Substitutions in a minibinder against Paenibacillus acyl carrier protein

The target is acyl carrier protein from Paenibacillus: MVLNRAAITNTITEMIKQGVIHQTAFGEDEDLRELGFHSIAIITLMVNIESRYEIEYDDDELLLSNFSTVTGIVDGIIRKLEQRGRM

The starting binder is: SPEERGRRAAEELLDIVRQLLEQGFSLNVARRFLYGEVKEEARQGILPFKEPVEEVVRQLEEVFREAEERGLSVDEIIERLRRILEEARQ

Folding the sequences together gives this model.
């Protein structure tokens, strides 16, 4: 399976803008918590990601610090999708 | 201080759990969040425990299991979780 990082990045960026931050442009490496993306919003995003991509985060992956930037979120999604595709 | 940092860290996690439950998230979502953060903060030394973290997590799990079976209120869930974390904390 060939993963499209750019498409995933765009999807995650739009989910964040719709849910919390509707005026601020932000970079992929910017700390989302400093932009107002608080704990509940991050957890909501985690749940939506699991549903959207049909993945399940492990306990050591479901950490607020792992969802602080778009880059980190996308990296995690790709890693989980690659694990699923090995079968 | 380390003790104050640990107390604050535990209360911050419990506040998030309370907010999740009050907003209608399932007990499973709240449970998964709490387990992950407790394990990580113990590993980092932010929230040190007197006993192995796996034993603390097992005690937390009993609260969530009882909440599912008996329908505990959010306040009851949070108070029981707080008591476990306070008793276990270094």
């Amino acid at each position: 399976m060939v993963l499209n990082r750019a498409a995933i990045t765009n999807t995650i960026t739009e989910m964040i803008k719709q849910g919390v931050i509707h005026q601020t442009a932000f970079g992929e490496d910017e700390d989302l918590r400093e932009l107002g993306f608080h704990s509940i919003a991050i957890i909501t995003l985690m749940v939506n990601i699991e549903s959207r991509y049909e993945i399940e985060y492990d306990d050591d992956e479901l950490l607020l610090s792992n969802f602080s930037t778009v880059t980190g979120i996308v990296d995690g999604i790709i890693r989980k999708l690659e694990q699923r595709g090995r079968m | 201080s380390p003790e104050e940092r640990g107390r604050r860290a535990a209360e911050e996690l419990l506040d998030i759990v309370r907010q999740l439950l009050e907003q209608g998230f399932s007990l499973n979502v709240a449970r998964r969040f709490l387990y992950g953060e407790v394990k990580e903060e113990a590993r980092q030394g932010i929230l040190p425990f007197k006993e192995p973290v796996e034993e603390v997590v097992r005690q937390l799990e009993e609260v969530f299991r009882e909440a599912e079976e008996r329908g505990l209120s959010v306040d009851e869930i949070i108070e029981r979780l707080r008591r476990i974390l306070e008793e276990a904390r270094q």

All structures, and every verdict on whether a change helps, hurts or preserves binding, are computed rather than measured.

The first candidate puts E61D+V74P+I77T+I84V into the starting binder, our initial reference, and predicted affinity is essentially unchanged. These positions lie on helices 3 and 4 and have no lasting contact with the target before or after, which probably explains the tolerance. The substitutions are not kept.

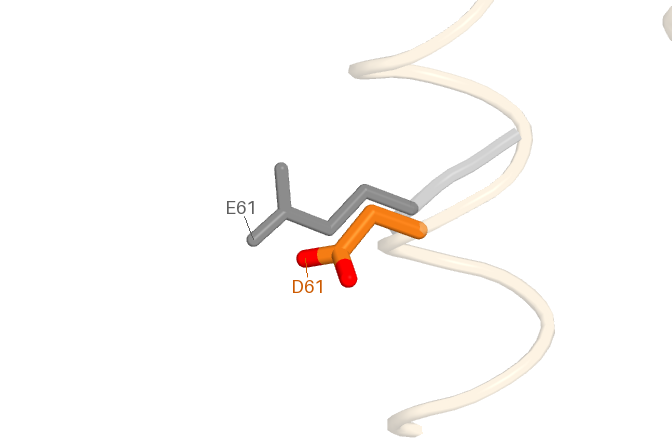
E61D, with the old side chain gray and the new one orange; target residues, blue in close-ups, are too distant to appear here. These views use one predicted model apiece and draw its polar contacts as dashes; the text counts only contacts that most of the models share.

I16E+R32K+E40I is predicted to impair binding severely, and the complex cannot be modelled reliably. In the reference, Ile16 on helix 1 rests against target Ser39, and Glu40 on helix 2 against target Leu63. Binder Arg32, also on helix 2, forms a salt bridge with target Glu50, hydrogen-bonds to the backbone of target Tyr57 and lies against target Leu62. Lysine keeps the charge but may be unable to serve both polar partners as arginine's broad guanidinium group does.

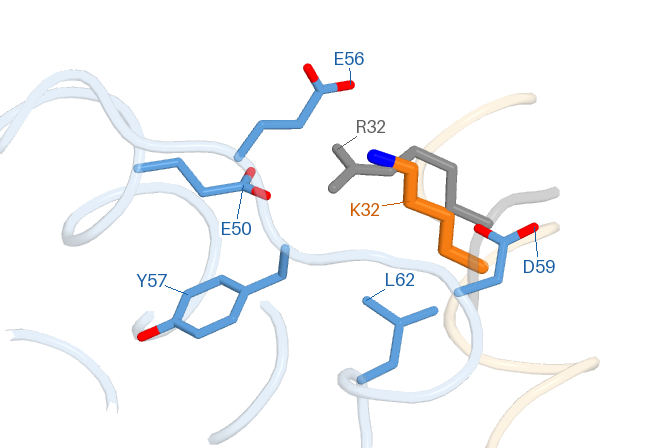
R32K with target Glu50, Glu56, Tyr57, Asp59 and Leu62.

With Q19G+V29A+Y35L+E40V, predicted affinity decreases sharply and no dependable placement emerges. Binder Gln19 and Val29 normally cover target Ile40 and Val47, respectively, so shortening them plausibly leaves hydrophobic surface bare. The other substitutions could contribute too.

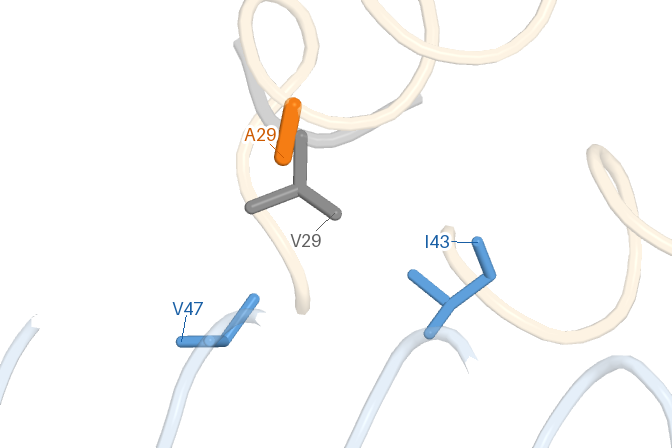
V29A beside target Ile43 and Val47.

N28R+F33I, on helix 2, is computed to be unfavorable. Binder Arg28 gains a salt bridge to target Glu56, where asparagine had no stable partner. Binder Ile33 keeps the phenylalanine's contact with target Ile43 but trades target Leu64 for Leu62. In this setting the repacking may cost more than the bridge earns, although this pair cannot separate the two effects.

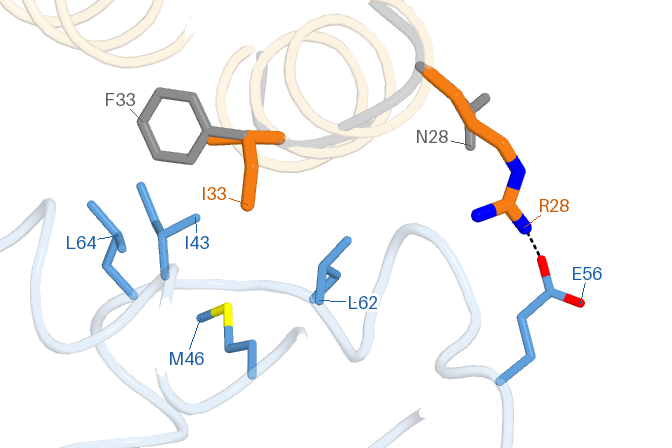
F33I and N28R with target Ile43, Met46, Glu56, Leu62 and Leu64.

The modelled interaction gets much weaker with Q19F+L20Y+Q23Y. In the reference, Leu20 sits against target Ile40 and Ile43, Gln19 shares the former, and Gln23 just grazes it. Three aromatic rings may overcrowd this face of helix 1, though there is no trustworthy structure to confirm that.

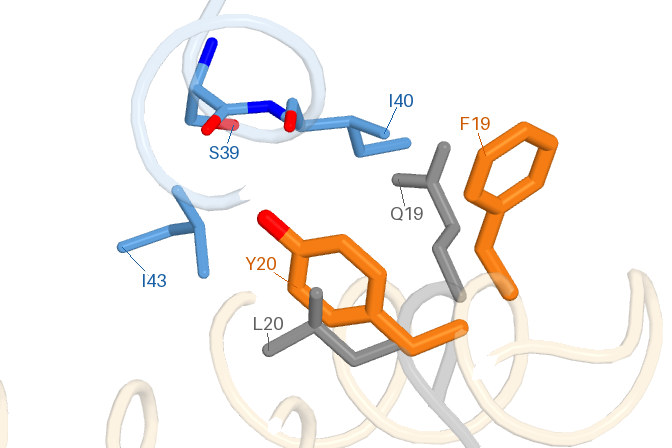
L20Y and Q19F near target Ser39, Ile40 and Ile43.

F25Y+E37D is far inferior by the score, and its binding geometry is uncertain. Binder Phe25, in the loop after helix 1, contacts target Thr44, while binder Glu37 on helix 2 lies against target Leu64 and hydrogen-bonds to its backbone. Aspartate may be too short for that bond, and the tyrosine hydroxyl may fit poorly.

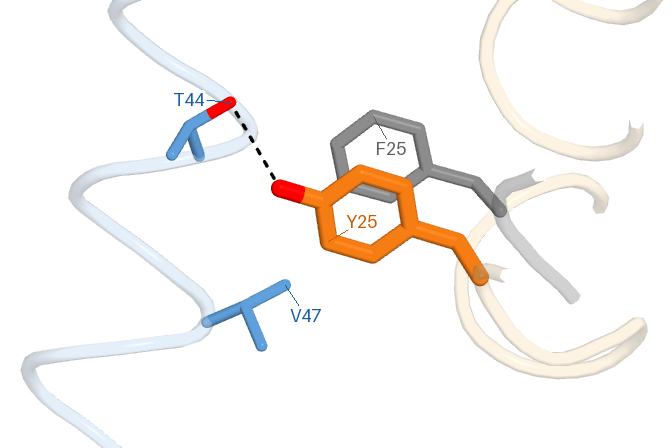
F25Y with target Thr44 and Val47.

Predicted affinity decreases for I16A+V29N+Y35N+E37Q, again without a reliable complex. Alanine offers target Ser39 less surface than isoleucine does, and asparagine at binder position 29 would put a polar amide against target Val47. Either could matter, as could removing the charge from binder Glu37.

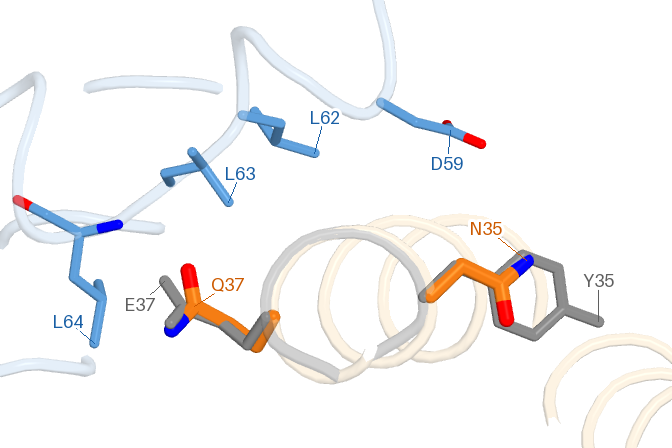
E37Q and Y35N, overlaid on the reference pose, with target Asp59, Leu62, Leu63 and Leu64.

Q19E+R32Q+F33Y+E40K is computed to be strongly unfavorable and yields no convincing bound arrangement. Glutamine cannot reproduce the salt bridge from binder Arg32 to target Glu50, and tyrosine brings a hydroxyl toward the nonpolar target residues Ile43 and Leu64. Both are plausible causes, but neither is isolated.

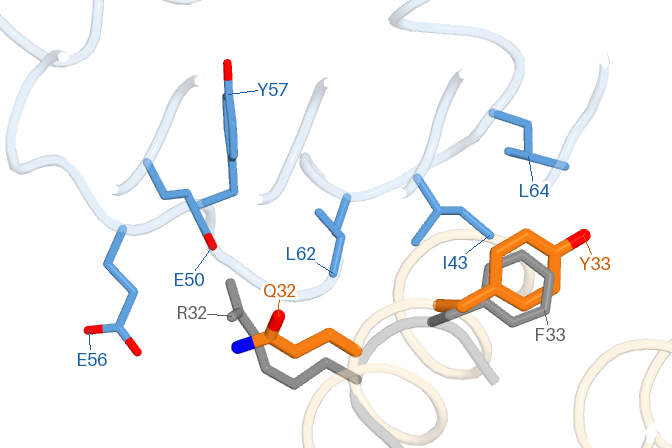
R32Q and F33Y, overlaid on the reference pose, with target Ile43, Glu50, Tyr57 and Leu64 among their neighbors.

F25Y+K39R is predicted to impair binding, with the binder's position left unresolved. Binder Lys39 only brushes target Asp59 in the reference, and arginine preserves its charge. Suspicion therefore leans toward the added hydroxyl near target Thr44, which both this candidate and F25Y+E37D carry.

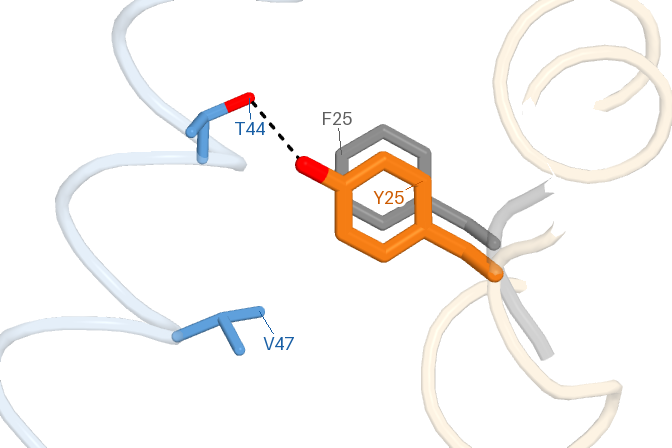
F25Y alongside target Thr44 and Val47.

With N28R+E41H, predicted affinity increases. Binder Arg28 again reaches target Glu56, pairing a long cationic side chain with a carboxylate that asparagine did not engage. Binder position 41 has no persistent target contact as either residue, so the salt bridge is the likelier explanation. Both substitutions enter the reference.

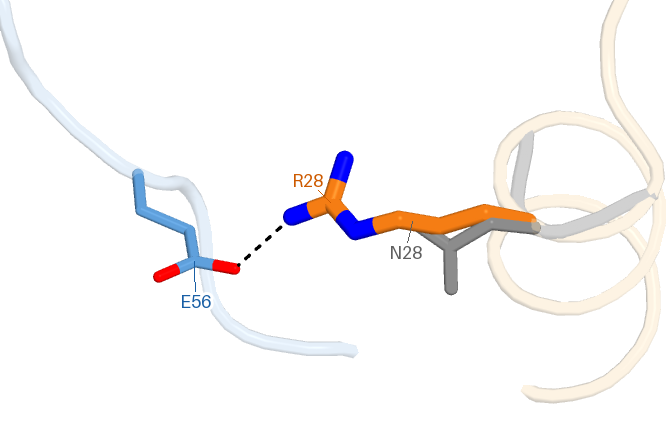
N28R with target Glu56.

Q23S+E40H+V57A is superior by the score and becomes the reference. Binder Ser23 gives up a marginal contact with target Ile40, and binder Ala57, on helix 3, stays off the interface. Binder His40 lies against target Leu63 as the glutamate did, while the binder's unchanged Tyr35 settles against target Asp59. Removing a negative charge near this acidic stretch of the target may help, but the individual contributions are unknown.

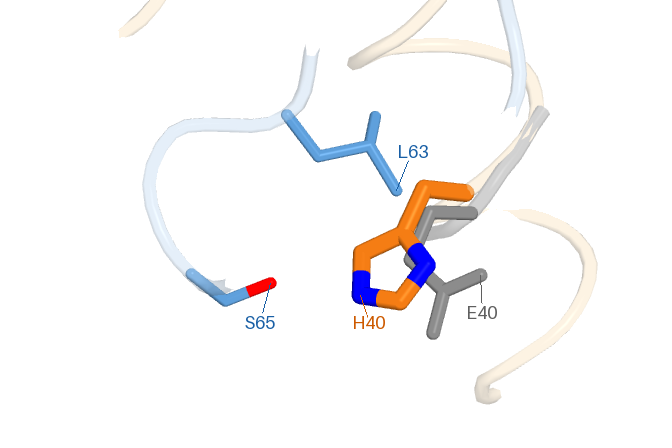
E40H beside target Leu63 and Ser65.

The modelled interaction weakens greatly with Q19K+F25Y+R28H+F33K, and no credible complex results. Histidine is shorter than arginine and mostly neutral, so the bridge to target Glu56 is probably lost. Binder Lys33 would also place a charge against target Ile43 and Leu64, where burying it should be costly.

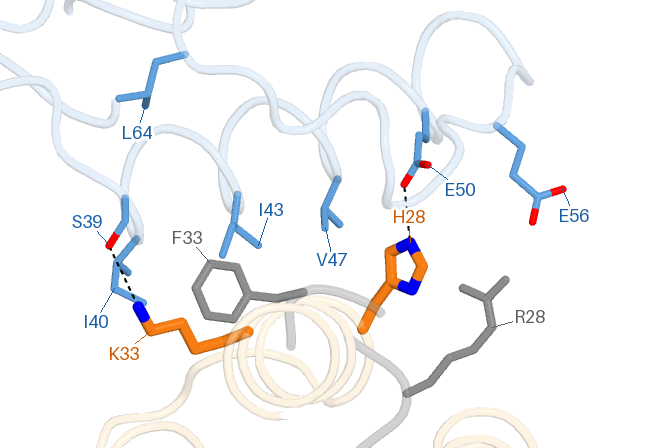
F33K and R28H amid target residues including Ile43, Glu56 and Leu64.

L20A+Y35V+E55V+R89Q is predicted to impair binding substantially. Binder Ala20 loses target Ile43 and hardly reaches target Ile40, although binder Phe25 now meets that Ile43. Binder Val35 loses the contact with target Asp59, and the other two positions remain outside the interface. Lost hydrophobic packing is a reasonable suspect.

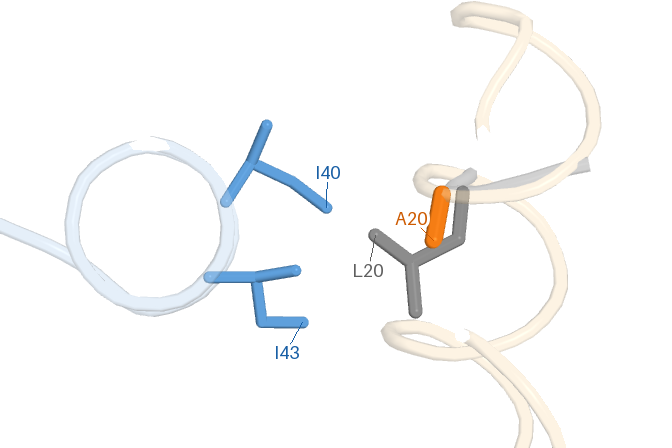
L20A with target Ile40 and Ile43.

F25R+R32V+F33L+E37Y is far inferior by the score, and the binder cannot be placed with confidence. Valine's side chain can make neither of binder Arg32's polar links to target Glu50 and Tyr57, and tyrosine is unlikely to reproduce binder Glu37's bond to the backbone of target Leu64. Both interface phenylalanines also change, so the cause remains open.

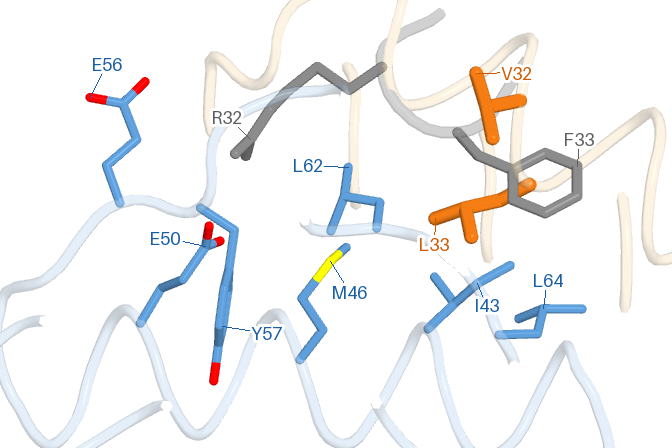
F33L and R32V with target Ile43, Met46, Glu50, Tyr57, Leu62 and Leu64.

For L20A+V29T, predicted affinity drops steeply. Binder Ala20 again loses most of the leucine's packing, and binder Thr29 only skims target Ile43 and Val47, whereas valine sat snugly on the latter. Binder Phe25 again picks up target Ile43, evidently without compensating. Both L20A candidates suggest that this patch needs the bulk of leucine.

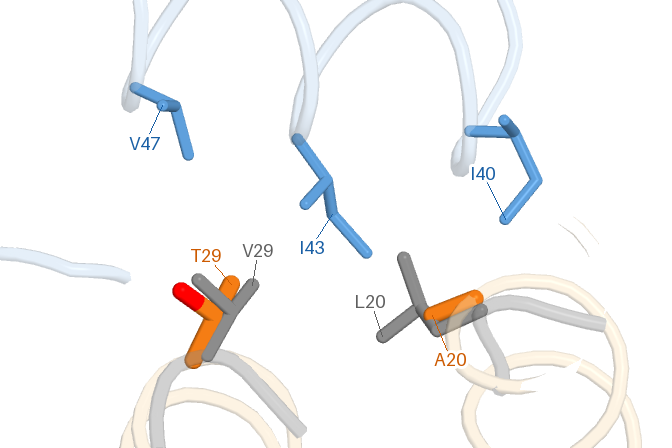
L20A and V29T with target Ile40, Ile43 and Val47.

F33I+Y35V+A42G+V74P is predicted to improve binding and becomes the reference. Binder Ile33 keeps target Ile43 and exchanges target Leu64 for both Met46 and Leu62. Binder Val35 lets go of target Asp59, while binder Gly42 and Pro74 have no stable target partners. The Met46 contact is absent from the unfavorable N28R+F33I, so isoleucine may sit better in this background, but no single substitution can take the credit.

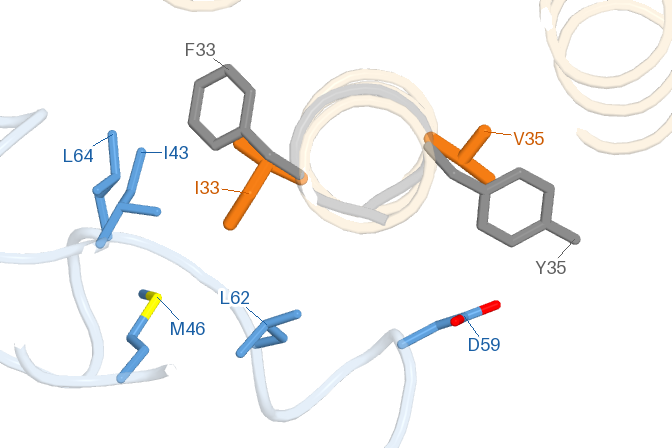
F33I and Y35V with target Ile43, Met46, Asp59, Leu62 and Leu64.

That candidate is the best overall, with predicted affinity far above the start. It carries Q23S+N28R+F33I+Y35V+E40H+E41H+A42G+V57A+V74P, and its interface is modelled confidently.

The final binder is: SPEERGRRAAEELLDIVRQLLESGFSLRVARRILVGEVKHHGRQGILPFKEPVEEVARQLEEVFREAEERGLSPDEIIERLRRILEEARQ

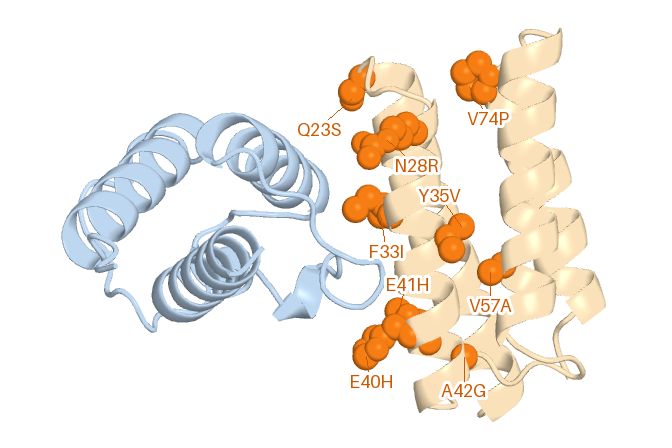
The final complex, with the target pale blue, the binder pale orange and the side chains that differ from the start as orange spheres.

The predictions favor a binder that covers target Ile40, Ile43, Thr44, Met46, Val47 and Leu62 with well-fitted nonpolar side chains, here Leu20, Phe25, Val29 and Ile33, flanked by Ile16 and Gln19. Beside this patch they favor long cationic side chains, with binder Arg28, Arg32 and Lys39 meeting target Glu56, Glu50 and Asp59, respectively. Binder Arg32 and Glu37 also hydrogen-bond to the target backbone, and binder His40 rests on target Leu63. Although the substitutions all come in combinations, the predictions argue against shrinking binder Leu20 or Val29, crowding helix 1 with aromatics, adding polar groups at binder positions 25, 29 or 33, and replacing Arg32 or Glu37, even with close chemical relatives.